The starting design is a 63-residue minibinder against adenylate kinase isoenzyme 1 from Danaus. All structures and binding effects here are model predictions, not experimental findings.

Target sequence: MEDKSCYPCEQEVIQKYPACPLQCMSPKCKAYKEPPIDSSKTPIIWIIGGPGSGKRTQCQKIIAKYGFTHLCTGDVLRAEAATNNSEKSKCVATIMKRGEPFPNDVVLNLLKEAMIAKVAGAKGFLIADYPRQKSQGIAFEKAIASVNHILYLEASAETLKKRVQGKAANSGADEYTLNKRLKTFFEDTDLVLAHYLRKLSRINAEDSVDAVFNEIVKVLDPIVT

Starting binder sequence: MEARARKLTTEEIEEKILVFEFYLEGYQDDIANNPGNYTDVDLEMADFYEANQREFKKRRAAQ

In silico complex, binder last:
Amino acid sequence: MEDKSCYPCEQEVIQKYPACPLQCMSPKCKAYKEPPIDSSKTPIIWIIGGPGSGKRTQCQKIIAKYGFTHLCTGDVLRAEAATNNSEKSKCVATIMKRGEPFPNDVVLNLLKEAMIAKVAGAKGFLIADYPRQKSQGIAFEKAIASVNHILYLEASAETLKKRVQGKAANSGADEYTLNKRLKTFFEDTDLVLAHYLRKLSRINAEDSVDAVFNEIVKVLDPIVT
Amino acid sequence: MEARARKLTTEEIEEKILVFEFYLEGYQDDIANNPGNYTDVDLEMADFYEANQREFKKRRAAQ
Repeated sequence: MEDKSCYPCEQEVIQKYPACPLQCMSPKCKAYKEPPIDSSKTPIIWIIGGPGSGKRTQCQKIIAKYGFTHLCTGDVLRAEAATNNSEKSKCVATIMKRGEPFPNDVVLNLLKEAMIAKVAGAKGFLIADYPRQKSQGIAFEKAIASVNHILYLEASAETLKKRVQGKAANSGADEYTLNKRLKTFFEDTDLVLAHYLRKLSRINAEDSVDAVFNEIVKVLDPIVT
Repeated sequence: MEARARKLTTEEIEEKILVFEFYLEGYQDDIANNPGNYTDVDLEMADFYEANQREFKKRRAAQ
């Protein structure tokens, strides 16, 4: 007997990708039990930062010091597409090649699967590029686990734009697209931060790489001990 | 019906540019941070997304 509570998610996927045998991966369809990860035993850290914030550099340093398992939505999608050994993985690759975004619940369920697969050996999780919106944070906590802390790498739009444009000199830096990315980032992130004030540390990302990391260590050391 | 399918709005064009940028950055980051461990597939996908993003930027400029 099929679970009718999954119907809206499954219909959206079928309508958009009728030749693709994607199953419903909605957290609603698979969240009839307690969340699968105990964040009192395995810490979960979200790291949020706009384009040019130095987020990747800091993630690398955090992983090196604390041994956290690092995940982001882009990595999860690329890893699924690269396996190319199932109808699901071929479907994911096809959707990505069309330049189309995935529904939020599909992305969340792929992230959930990756975390469940890795939790037994994980000292903690460092989640990047998720959430990008308040609703994604709420869905994550309902379907996967409560977040323990949020690191926000804060820098001005001017600083972020300057850093991104300095890297992309040859492309002539599509300033129109970058301005839209930054505007959307700040608007959506403000809502996330307001919802999670009690779990949030704002880190001044305008400082040097080492200064930023030292502030991160002050936040993370109490959590992992 | 086919004529409508060929004409994207300015908003739809920008969405394509942003989605292609998201996927492109993932492959570029992988290549940059794993300089002995990326594959020909990573290079092909980066080229594919860059070409598609360039095409949609041309369409944006033409509107």

The binder's second helix makes most of the contact. Its hydrophobic side chains lie against target G74 and the stretch from M96 to P101, while its acidic ones pair with target R56, R78 and R181. The third helix reaches target M96, K97, D174, Y176 and T177. Every substitution is in the binder, and each trial is compared with the baseline, the best design so far.

What does F22Y+Y49E do? F22 rests on target G74, and Y49 lies against target M96, hydrogen-bonding to its backbone. The predicted effect is strongly negative. The model cannot place this variant reliably. Exchanging a ring for a charge beside methionine may be costly, but the two substitutions are not separated.

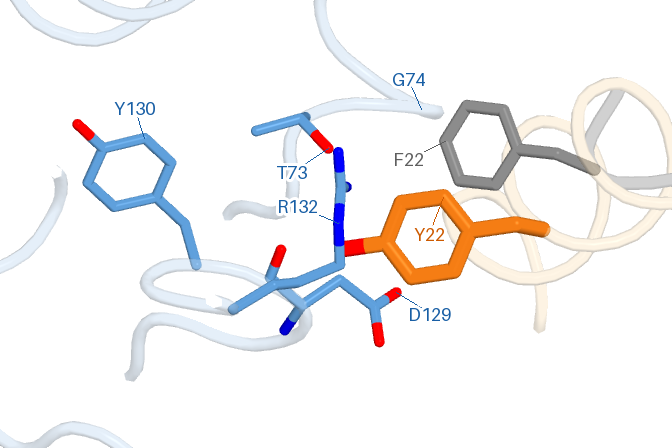
F22Y is overlaid on the earlier pose near target T73, G74 and R132, with the old side chain gray, the new one orange and target residues blue. Only one of the repeated predictions is pictured each time, with dashes for its possible hydrogen bonds; the text follows the consensus of the predictions, so the two can differ.

How does V19A+F22Y+T39S fare? V19 touches target G99, E100 and P101, F22 touches target G74, and T39 is in a loop with no lasting contact. This variant is far more likely to bind, by the model, and becomes the baseline. A19 still meets G99 and E100, while Y22 hydrogen-bonds to target T73 and lies against G74, L77 and R132. The added hydroxyl may help, as may the smaller residue at 19. Since tyrosine is accepted here, Y49E looks the likelier cause of the previous loss.

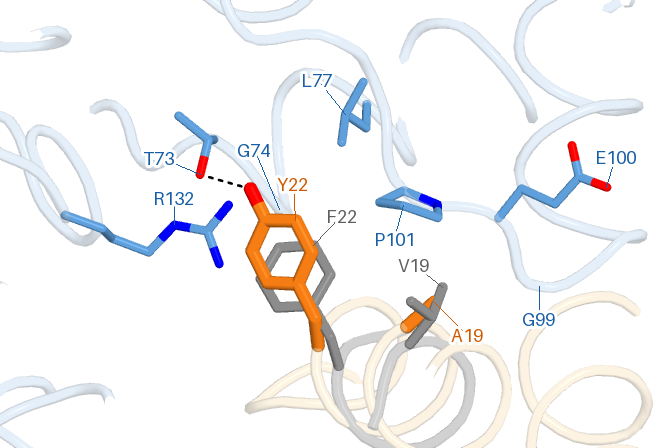
F22Y and V19A are shown with target T73, G74, L77, G99, E100 and R132.

What happens with L24F+D29E? L24 only grazes target R78, and D29 has no stable partner in this baseline. The predicted effect is heavily negative. F24 reaches target R78 and M96, and E29 forms a salt bridge with target K167, but binder E14, F20 and Y22 each give up contact. The gains may come at the cost of fit elsewhere.

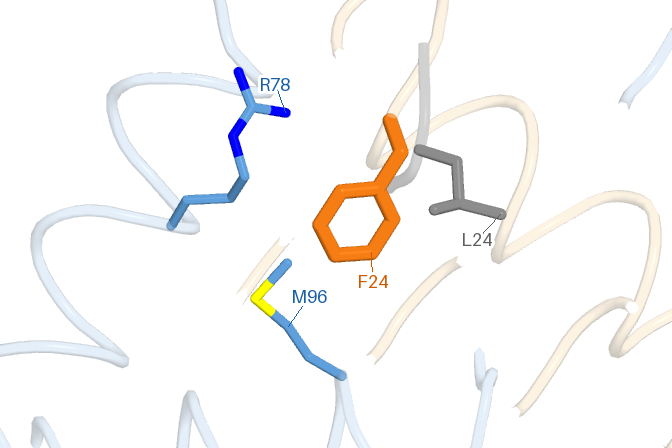
L24F is shown beside target R78 and M96.

What about Y23G+D42N+M45W? Y23 touches target M96 and F102 and hydrogen-bonds to R78 and the E100 backbone. D42 brushes target A82, and M45 lies against R78, A81 and A82. By the model, binding becomes much less likely. G23 and N42 hold no lasting contact, and W45 lies instead on target A93, M96 and K97. Glycine removes a well-connected ring and tends to destabilize helices, making it a plausible cause.

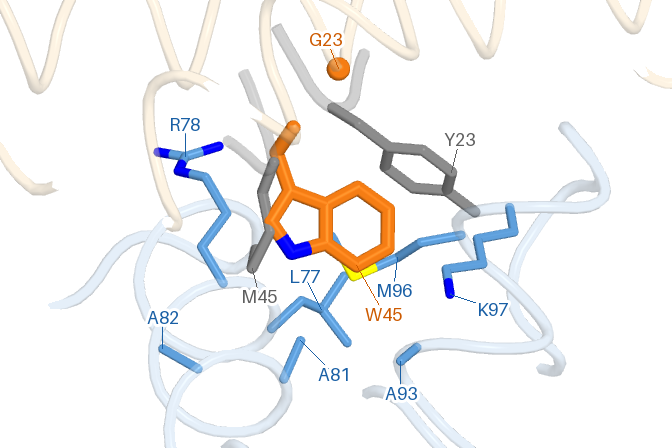
M45W and Y23G are shown with target R78, A81, A82, A93, M96 and K97.

How does Y23W+G26S+R60K turn out? Y23 has the contacts just described, and G26 skims target R56. R60 pairs with target D174, touches Y176 and hydrogen-bonds to T177. The result is a large negative predicted effect. The binder shifts, with W23 against target G74, L77, R78 and M96, S26 hydrogen-bonded to R78, and K60 keeping only Y176. The lost polar bonds at 23 and 60 may outweigh what is gained.

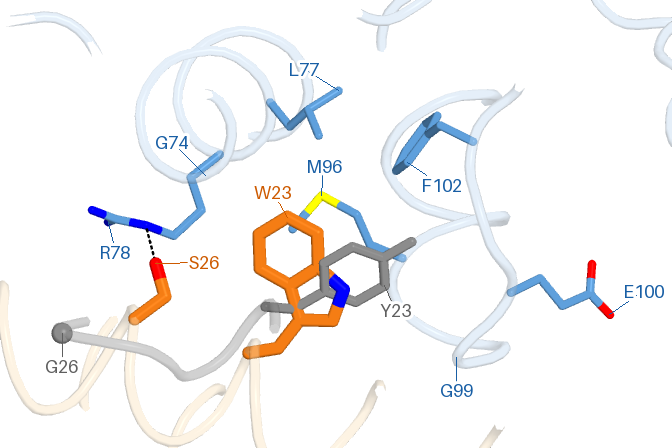
Y23W and G26S are shown with target G74, L77, R78, M96 and E100.

What comes of L24F+Q53R? L24 is at the edge of target R78, and Q53 makes no sustained contact. The variant is much less likely to bind, by the model. F24 again meets target R78 and M96, R53 finds no partner, and binder Y22 loses target G74 and L77. Both F24 variants pull Y22 off G74, suggesting that the ring fits poorly in this pose.

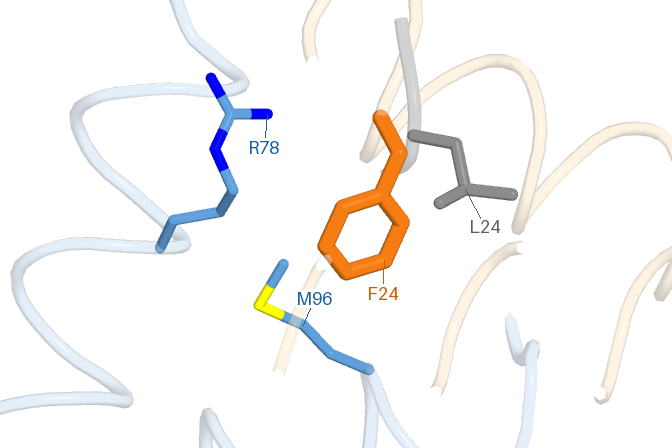
L24F is drawn with target R78 and M96.

What is the effect of A19Q+E21Q+Y22L? A19 sits against target G99 and E100, E21 forms a salt bridge with R181, and Y22 touches T73, G74, L77 and R132. The predicted effect is sharply negative. No dependable binding pose emerges. Crowding at 19, the missing charge at 21 and the loss of the ring and hydroxyl at 22 could each contribute.

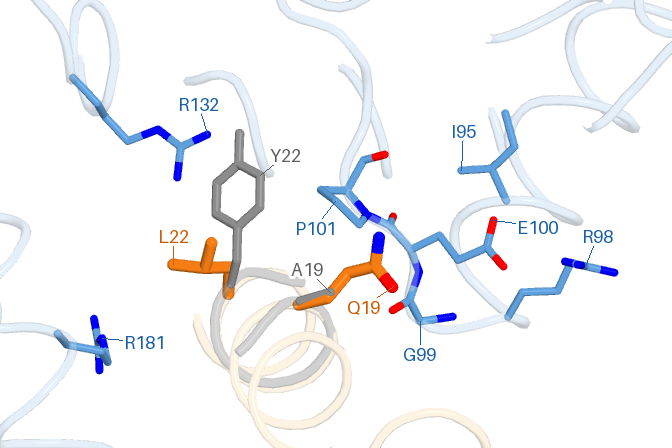
Y22L and A19Q are overlaid on the earlier pose near target G99, E100, P101 and R132.

Where does G26D+D29E+N52L lead? G26 makes glancing contact with target R56, while D29 and N52 have no regular partners. The predicted effect is positive, and this becomes the baseline. D26 forms a salt bridge with R56, E29 touches target A169, and L52 stays unengaged. The binder shifts, and its E14 gains bonds to target Y176 and K180. Placing an acid beside arginine is a likely benefit, though it is not tested alone.

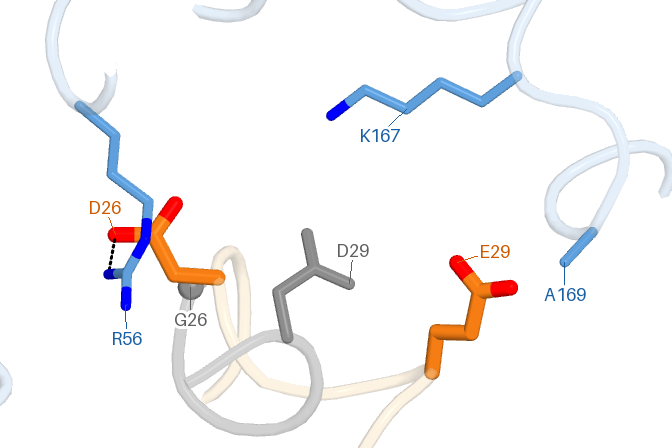
G26D and D29E are shown with target R56, K167 and A169.

What does E15S+L18I change? E15 just reaches target G99, and L18 lies against K180 and R181. The predicted effect is essentially neutral, so the baseline stays. S15 loses its light contact, I18 keeps both partners, and binder E14 drops its hydrogen bond to target Y176. Position 15 seems peripheral, and isoleucine appears to cover the same surface as leucine.

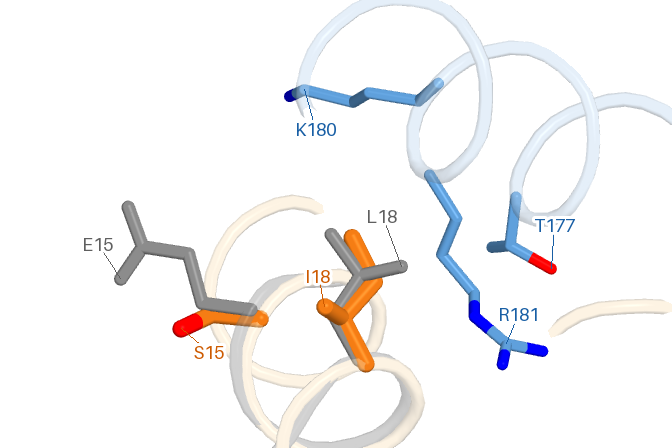
L18I and E15S are shown with target T177, K180 and R181.

How does the design respond to E14D+Y22E+Y27V? E14 bonds to target Y176 and K180. Y22 touches target T73 and R132, and Y27 touches D75 and R78, with hydrogen bonds to T73 and D75 respectively. Binding is far less likely, by the model. The variant has no trustworthy pose. Removing two rings while shortening an acid may simply take away too much contact.

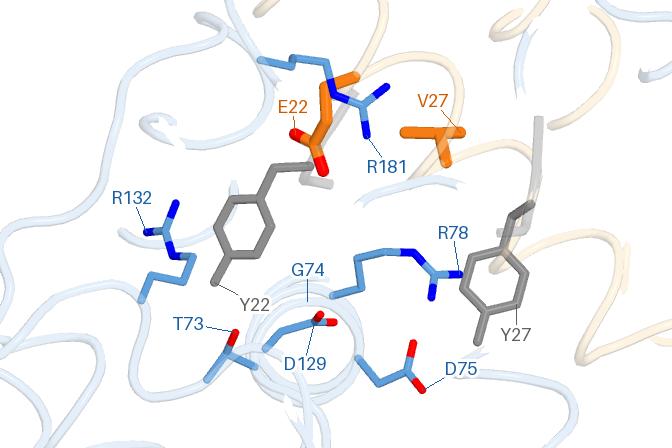
Y22E and Y27V are overlaid on the earlier pose near target T73, D75, R78 and R132.

And E14F+E15Y+Y22D? Again E14 engages target Y176 and K180, E15 grazes G99, and Y22 meets T73 and R132. By the model, this variant is about as likely to bind as the baseline, which is kept. F14 spreads over target Y176, T177 and K180, Y15 is unengaged, and D22 forms a salt bridge with R132. Nonpolar contact seems to replace polar bonds at 14, and a charge pair to replace the ring at 22. An acid at 22 is therefore not enough to explain the previous loss.

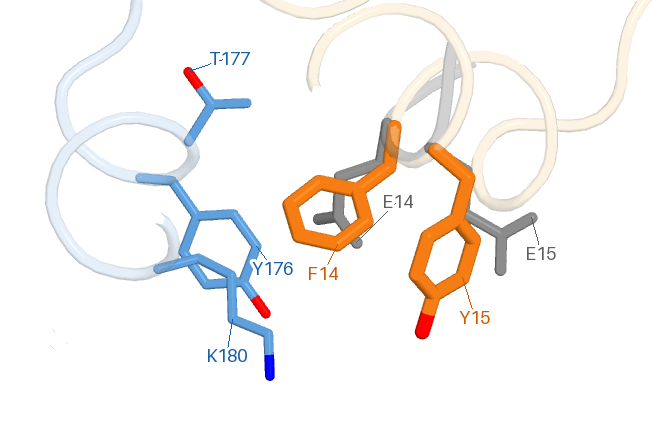
E14F and E15Y are shown with target Y176, T177 and K180.

What follows from I17F+Y27F? I17 rests against target T177, while Y27 hydrogen-bonds to D75 and touches R78. The predicted effect is negligible, and the baseline stands. F17 hardly reaches T177, and F27 lies against target R56 and R78. The hydroxyl at 27 looks dispensable when the ring remains.

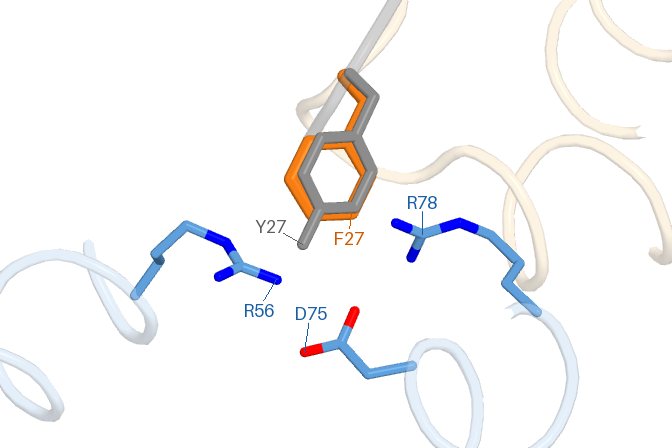
Y27F is shown with target R56, D75 and R78.

What does L24F+Q53R do on the current baseline? Here L24 has no lasting contact, and Q53 brushes target G172 and A173. This time the variant is more likely to bind, by the model, and becomes the baseline. F24 settles among target G74, L77, R78, M96 and F102, while R53 has no steady partner. The same pair was harmful before G26D+D29E+N52L, so the shift that came with those substitutions probably lets the ring enter this largely hydrophobic patch.

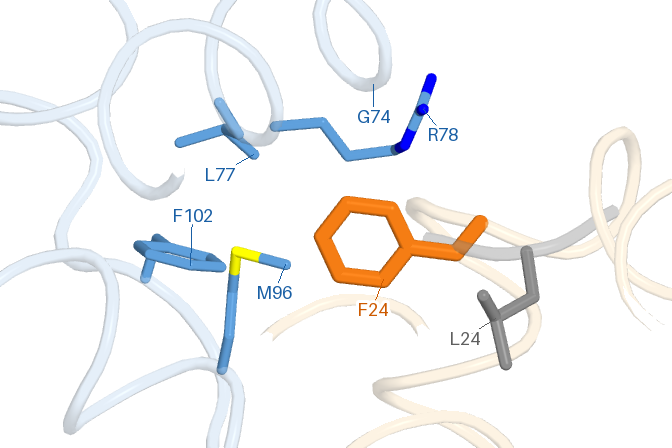
L24F is shown among target G74, L77, R78, M96 and F102.

How does F20M+Y27A compare? F20 now has no sustained contact, whereas Y27 lies against target G74 and R78 and hydrogen-bonds to D75. The predicted effect is large and negative. M20 touches target G99, but A27 only skims R78. Given the earlier tolerance of phenylalanine at 27, losing the ring is the likelier cause, although F20M may contribute.

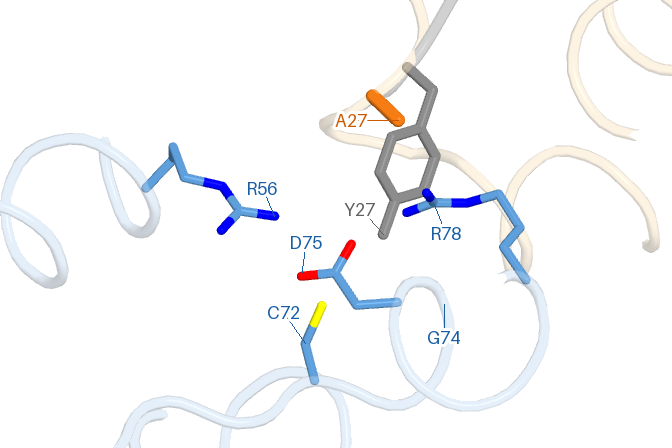
Y27A is shown with target R56, G74, D75 and R78.

What happens with F20M+E25D+Y27A? F20 is unengaged, E25 forms a salt bridge with target R181, and Y27 contacts G74, D75 and R78. Compared with the baseline, the variant is far less likely to bind, by the model. M20 again meets target G99, and A27 grazes R56 and R78. The shorter D25 loses R181 and sits near the like charge of target D129. That looks unfavorable, but the other two substitutions already produce a large loss without it.

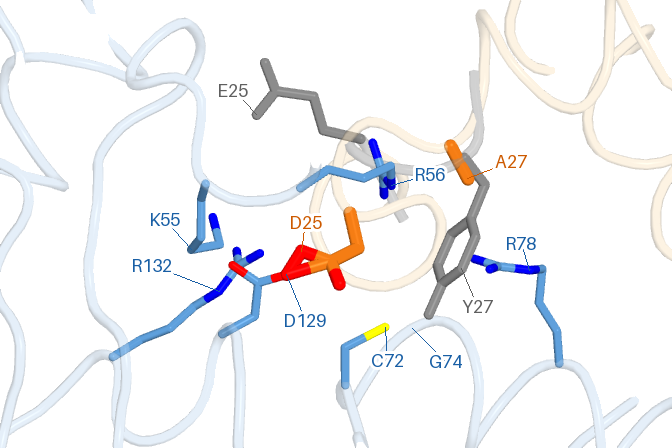
E25D and Y27A are shown near target R56, R78 and D129, with the old binder overlaid on the new pose.

The best design overall carries V19A+F22Y+T39S, G26D+D29E+N52L and L24F+Q53R. By the model, it is far more likely to bind than the starting design, and its interface is predicted with confidence.

Final binder sequence: MEARARKLTTEEIEEKILAFEYYFEDYQEDIANNPGNYSDVDLEMADFYEALRREFKKRRAAQ

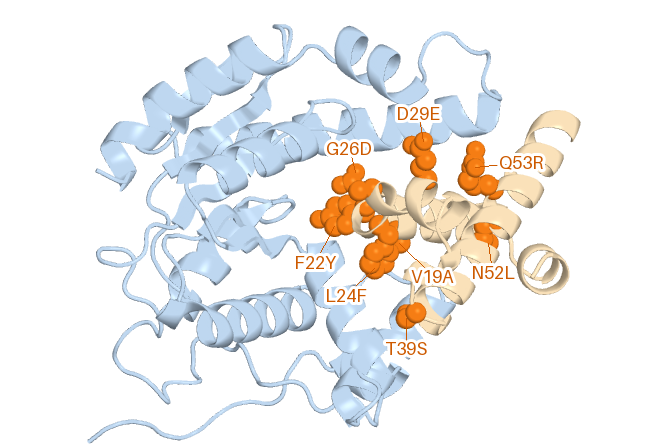
The final complex is shown with the target pale blue, the binder pale orange and side chains that differ from the start as orange spheres.

The predictions favor a second helix that combines an aromatic core with acids facing the target's basic residues. Binder Y23 and F24 cover the patch around target L77, M96 and F102, though F24 appears to help only in a suitable pose. Position 27 favors a ring against target R78, with or without a hydroxyl. Binder E21 and E25 pair with target R181, and D26 with R56, while a small residue at 19 suits the target loop at E100 and P101. There is more latitude at 14, 15, 17 and 18, and tyrosine or aspartate at 22 can each engage target R132.

The predictions argue against glycine or tryptophan at 23, small side chains at 27, glutamate at 49 and shortening the acid at 25. Each was tried only alongside other substitutions, so these cautions are inferences.